Side-chain swaps in a nanobody modelled against the bacterial phosphocarrier protein HPr

Target (HPr): MANKTVEITNETGLHTRPGNEFVSLAKTFSSQIEVENQDGKRVKGTSLLKLLSLGIKKGTKVTVYAEGEDAEQAVEQLANLLENLKD

Starting binder (nanobody): DVQLVESGGGLVQAGGSLRLSCAASGFDPNHDLMYWGRQAPGKGREWVSGIDVATGDTAYASSVKGRFTISRDNAKNTLYLQMNNLKPEDTALYYCARFWEAIIGGRLHSYDHWGQGTQVTVSS

Structure prediction before any mutation:
Amino acid sequence: MANKTVEITNETGLHTRPGNEFVSLAKTFSSQIEVENQDGKRVKGTSLLKLLSLGIKKGTKVTVYAEGEDAEQAVEQLANLLENLKD
Amino acid sequence: DVQLVESGGGLVQAGGSLRLSCAASGFDPNHDLMYWGRQAPGKGREWVSGIDVATGDTAYASSVKGRFTISRDNAKNTLYLQMNNLKPEDTALYYCARFWEAIIGGRLHSYDHWGQGTQVTVSS
């Protein structure tokens, strides 16, 4: 199991477009992907609807979890995507 | 063209209920995500609740879960938000929105459309 916490810096946060980018990438890994907001709510990272329910905004910290064969690669790539979100 | 028209807002006492409607015109697309958002004066936009049109799955922001219920009438192409046990902090402009994907020229494109919104004011 792997995890990494990143700070969200784009203006819209993890909203529909950036959230969809995250979901699309998350689906390419065999690991189980979860995302946790600052309040401790934790959801599947492969569901855009669930990600939106986290209410992740600019300036907040988000933790990506992965468990499975490619967990370290998944966390690295997904965290990098989150660190470089563009509106 | 897709149009989203919200209605059902108004002034209500704390503890009261309102039902918002969002009429969508155009078509009944297969993989749309529809959602309600809100914006209080002087604050940023907040995602409130959404529904996956194809599967019927729903989700809610923690601030409204257990009080608000999203639903959709497929025959009328209408999205609803039942709001119960309203609080003054629920005061906001409520807008409905549609997130949608299409493949055009072999490439995936993503789209958001928003309505103009309907005002909800909850007095204490």

The site lies mainly on HPr helices, with a hydrophobic part (L48, L49, L52) and a polar part (T16, N20). Binder L33, W47 and A59 cover the leucines, Y35 rests on target T16, and F99 spans both parts. Binder E101 and D112 hydrogen-bond to target N20 and T16, respectively. Numbering is sequential along each chain and follows no antibody scheme.

All structures and binding effects are model predictions, and experiments might show otherwise. Each mutant is built on and compared with the reference, the best design so far.

(1) Y35→L leaves the predicted hold on HPr far looser. This CDR1 position still meets target T16, but the binder shifts, losing the hydrogen bonds from E101 and D112 and the packing of W47 against target L49. New contacts, including a salt bridge from E101 to target K27, do not compensate. The aromatic ring probably helps seat the binder.

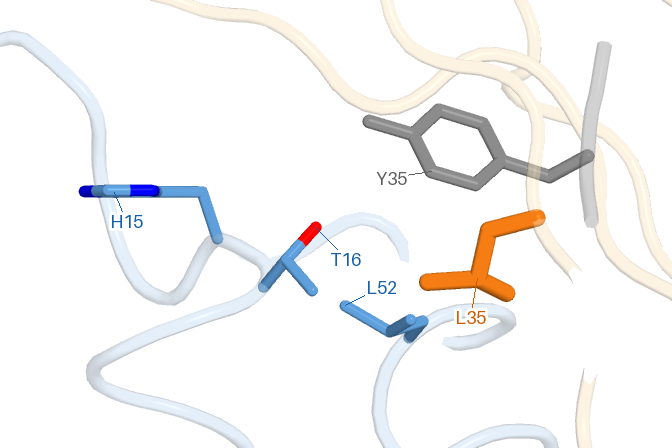
Y35→L beside target H15, T16 and L52, with the old side chain gray, the new one orange and target residues blue. Throughout, dashed lines are the polar contacts of just the one model drawn; a bond that most other predictions lack is treated as absent in the text.

(2) The G50→R + D57→Y + A59→R + D112→N mutant loses much of its predicted affinity, and no reliable pose emerges. The CDR2 swaps put bulky side chains where smaller ones lay near target L49, while CDR3 loses the carboxylate that bonded to target T16. Crowding and a weakened bond are both plausible causes.

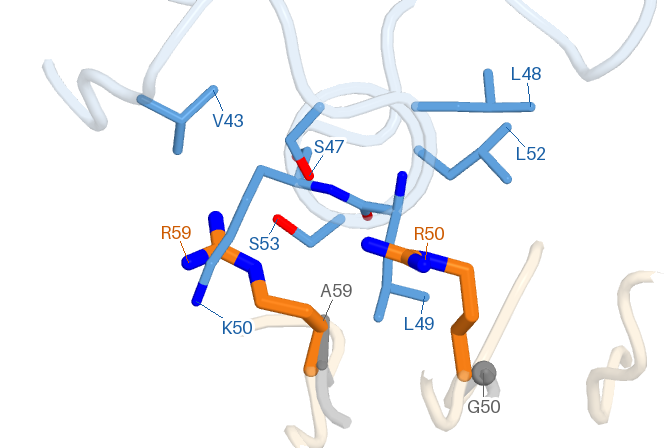
A59→R and G50→R laid onto the reference pose, near target L48, L49, K50, L52 and S53.

(3) With L33→I + G56→D + D57→E + S110→Q, computed affinity falls. Binder I33 stays on target L48 and L49, and D56 finds no steady partner. E57 adds a salt bridge to target K50, and Q110 leans on target N20. These contacts do not explain the decline.

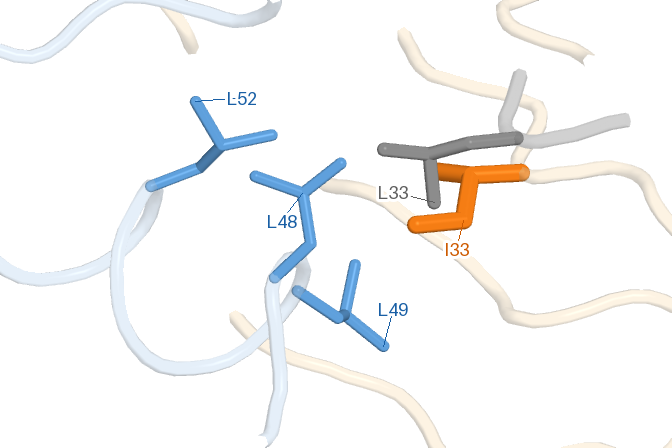
L33→I beside target L48, L49 and L52.

(4) In the D57→R + A59→V + S110→D + D112→I mutant, modelled recognition of HPr is far poorer. The binder cannot be placed with confidence. Isoleucine cannot form the side-chain bond of D112 to target T16, and CDR2 grows bulkier near target L49, but these possible causes are not separated.

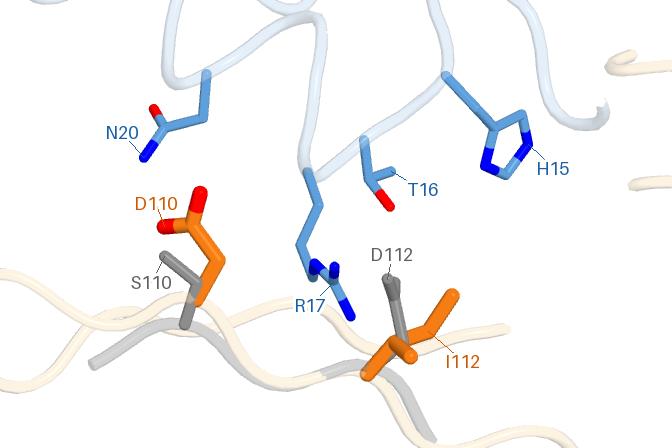
S110→D and D112→I laid onto the reference pose, near target H15, T16, R17 and N20.

(5) Relative to the reference, E101→V raises predicted affinity. The CDR3 glutamate hydrogen-bonds to target N20, whereas valine only grazes it. That bond may not repay the cost of drawing a charged group out of water. This mutant becomes the reference.

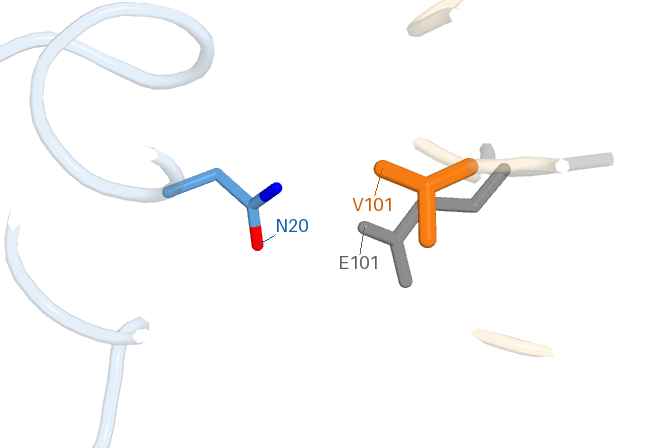
E101→V beside target N20.

(6) The G50→E + D57→S + F99→W + S110→Y mutant is expected to lose much of its affinity. It docks differently, with binder E50 bonding to target S47 and the backbone of L48 and L49, and binder S57 out of steady contact. W99 keeps target R17 and N20 but gives up T16 and L48. Y110 lies against target E21 and S24, without the hydrogen bonds S110 makes to target R17 in the reference. The larger side chains may not fit the original pose.

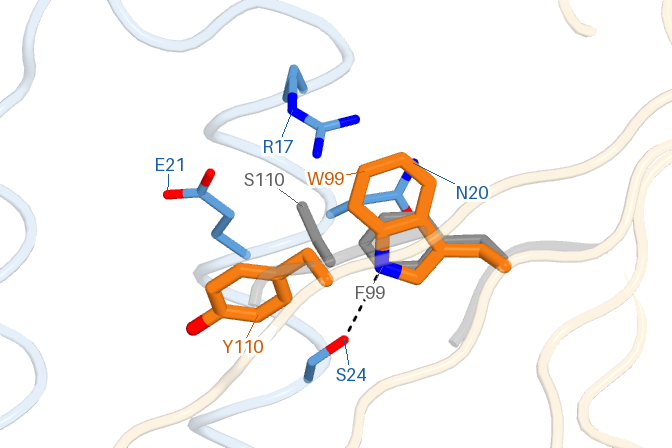
F99→W and S110→Y near target R17, N20, E21 and S24, with the old binder laid onto the new pose.

(7) L33→I leaves the predicted hold about as it was. Both isomers pack from CDR1 against target L48 and L49, suggesting that this patch accepts either branching pattern. Binder D112 also settles against target T16, but the swap is not carried forward here.

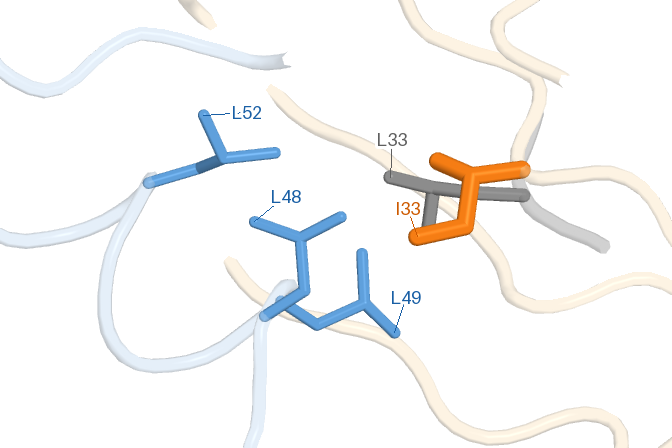
L33→I beside target L48, L49 and L52.

(8) The F99→Y mutant roughly keeps its predicted affinity. The CDR3 ring still covers target T16, N20 and L48, though no longer R17, and binder D112 gains packing on target T16. The shared ring appears to matter more than the added hydroxyl. The reference retains F99.

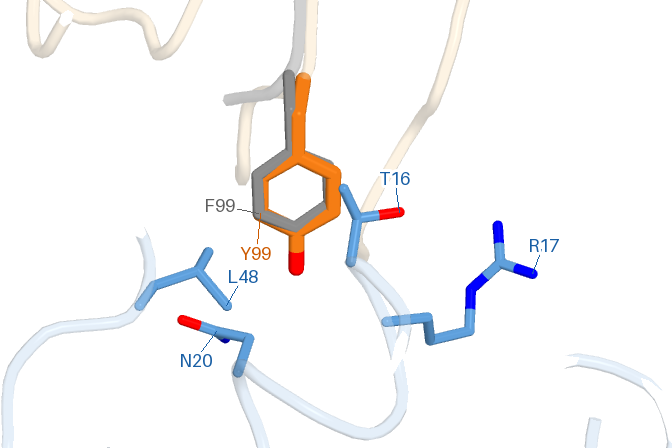
F99→Y among target T16, R17, N20 and L48.

(9) With D112→G, computed affinity falls sharply. Glycine removes the CDR3 side chain that hydrogen-bonds to target T16, and no dependable pose remains. This single swap points to the aspartate as an anchor, although glycine may also make the loop too flexible.

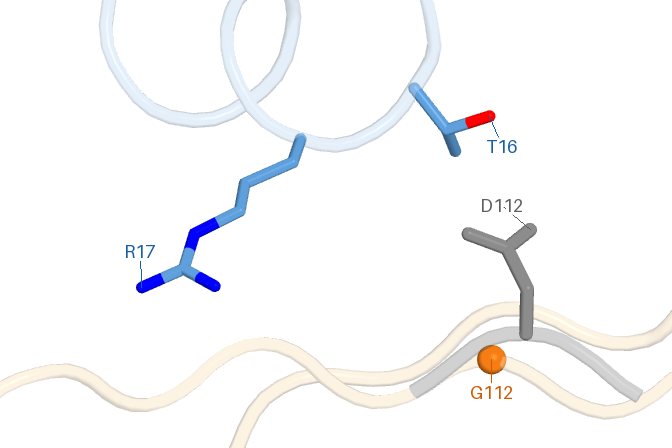
D112→G beside target T16 and R17.

(10) I51→K keeps predicted affinity near that of the reference. Either side chain at this CDR2 position only brushes target L49, which probably explains why a charge is tolerated. The swap is not kept.

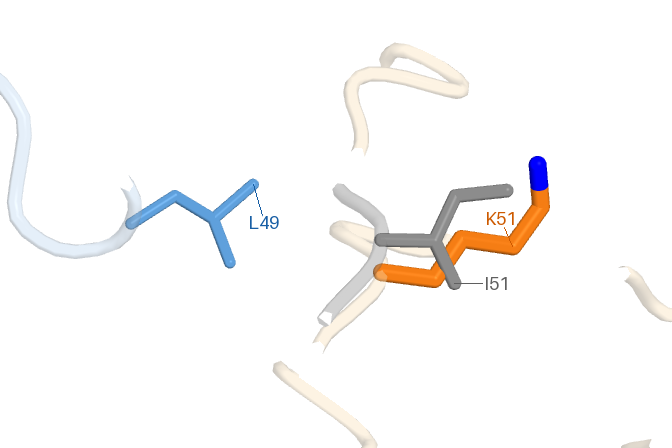
I51→K near target L49.

(11) The I51→L + D57→I + F99→Q + D112→N mutant is expected to bind far more weakly. Its placement on HPr is uncertain. Besides altering peripheral CDR2 positions, it removes the ring spanning target T16, R17, N20 and L48, and neutralizes binder D112. The CDR3 swaps seem the likelier causes, though neither is isolated.

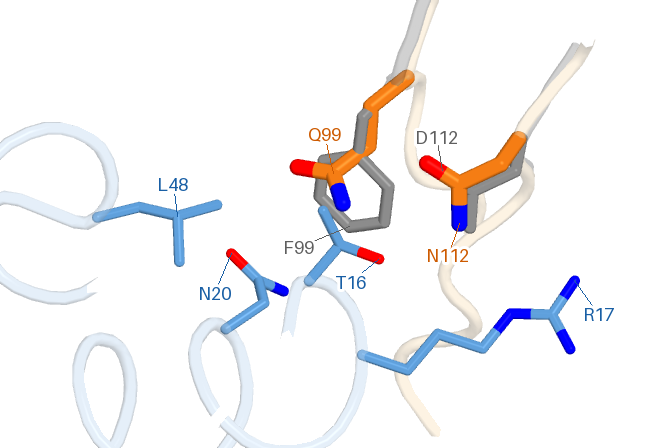
F99→Q and D112→N laid onto the reference pose, near target T16, R17, N20 and L48.

(12) D32→K tightens the predicted hold on HPr. Neither side chain at this CDR1 position touches the target steadily. Elsewhere, binder W47 gains contact with target H15, and L33 loses target L48. The contacts offer no clear explanation, though the charge reversal could act at a distance or through loop shape. This mutant, which retains V101, becomes the reference.

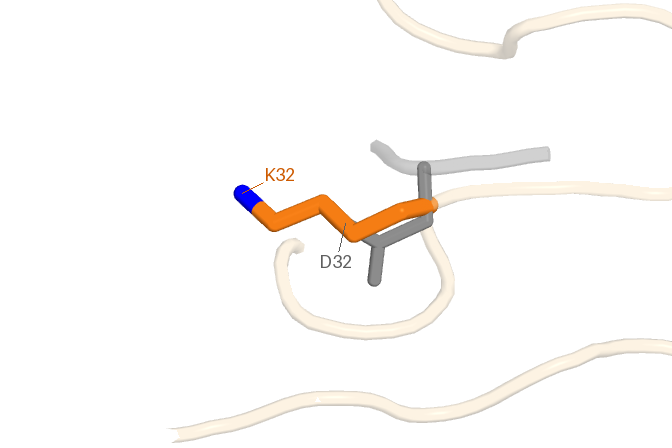
D32→K, with no target residue close enough to be drawn.

(13) The H31→V + L33→I + M34→Q + S110→Q mutant gains predicted affinity. In CDR1, I33 reaches target L48 as well as L49, while positions 31 and 34 still make no steady contact. In CDR3, where serine only skims target R17, the longer Q110 packs against it and hydrogen-bonds to target N20. Binder K32 now meets target L48, and the Y60 backbone bonds to target K41. No single swap earns the credit, particularly as I33 and Q110 also occur in the poorer mutant 3. All four enter the reference.

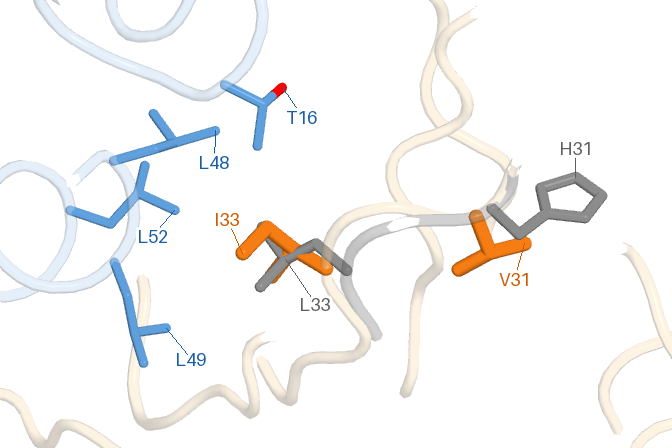
L33→I and H31→V, with target T16, L48, L49 and L52.

(14) With Q110→T, computed affinity stays about where it was. The shorter threonine gives up the packing on target R17 and the bond to N20, making only glancing contact with both. Those interactions therefore seem to add little net affinity. The reference keeps Q110.

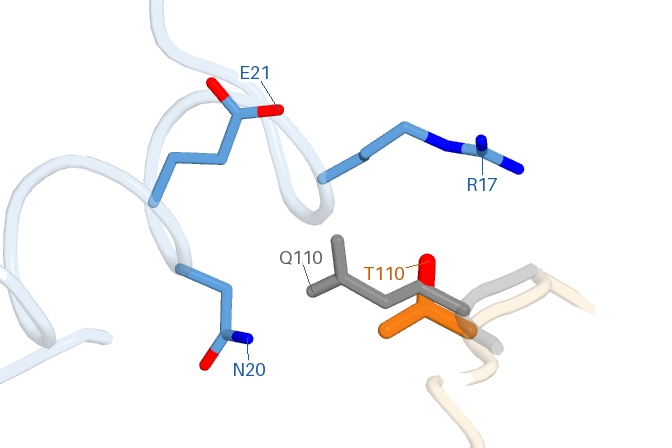
Q110→T near target R17, N20 and E21.

(15) In the A59→Y mutant, modelled recognition is far poorer. The CDR2 tyrosine keeps alanine's contact with target L49 and adds target K50. However, binder K32 leaves target L48, and the Y60 backbone loses its bond to target K41. The ring probably wedges apart surfaces that a methyl group lets close.

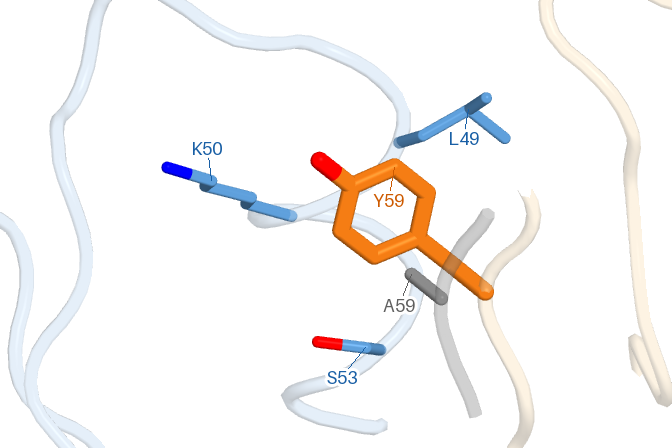
A59→Y beside target L49, K50 and S53.

(16) Against the reference, Y35→N greatly lowers predicted affinity. Tyrosine lies against target H15 and T16, whereas asparagine scarcely reaches target T16 and L52. Binder K32, W47 and Y60 also lose their respective contacts with target L48, L49 and K41. As with leucine here, a smaller, nonaromatic side chain seems unable to support the surrounding interface.

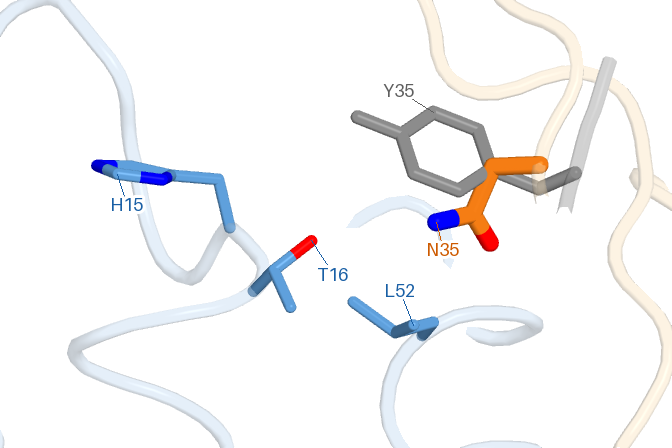
Y35→N beside target H15, T16 and L52.

(17) The A59→L mutant is expected to lose much of its affinity. Leucine touches target K50 and S53 as well as L49, yet binder K32 and Y60 again lose target L48 and K41. Aliphatic and aromatic replacements fare alike, so size is the likely problem.

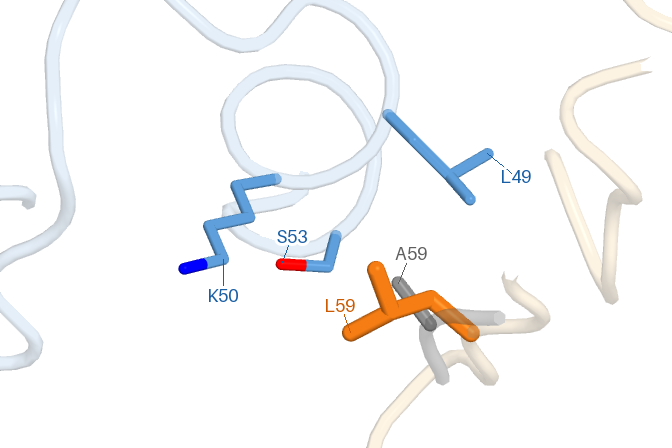
A59→L beside target L49, K50 and S53.

The best design overall is mutant 13, which differs from the start by H31→V + D32→K + L33→I + M34→Q + E101→V + S110→Q. Its interface is modelled with confidence, and its predicted binding is far better than that of the starting binder.

Final binder: DVQLVESGGGLVQAGGSLRLSCAASGFDPNVKIQYWGRQAPGKGREWVSGIDVATGDTAYASSVKGRFTISRDNAKNTLYLQMNNLKPEDTALYYCARFWVAIIGGRLHQYDHWGQGTQVTVSS

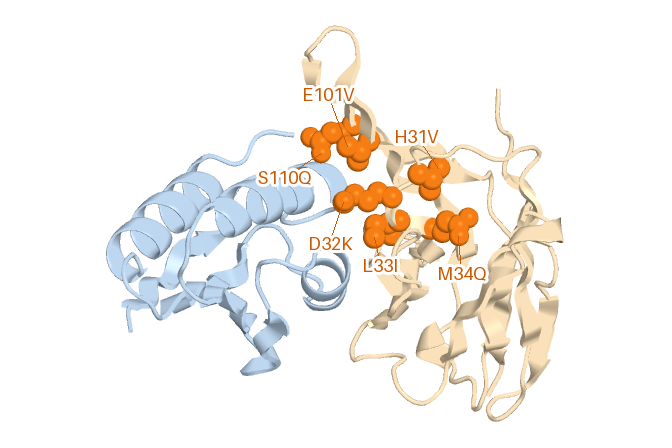
The final complex, with HPr pale blue, the binder pale orange and side chains that differ from the start as orange spheres.

The predictions favor a binder that covers the HPr leucines with hydrophobic side chains: leucine or isoleucine at 33, a small alanine at 59, and framework W47, which is never varied. Around target T16, they favor tyrosine at binder position 35, phenylalanine or tyrosine at 99, and a hydrogen-bonding aspartate at 112. Valine at 101 and lysine at 32 are preferred to the original acidic residues, while 51 and 110 tolerate some change.

The swaps to avoid are those that shrink binder Y35, add bulk at 59 or replace D112, whose loss always coincides with an unreliable pose. Large residues at binder position 50 are also suspect, though tested only in combination. Added contacts alone do not ensure better predicted binding, especially when they displace existing ones.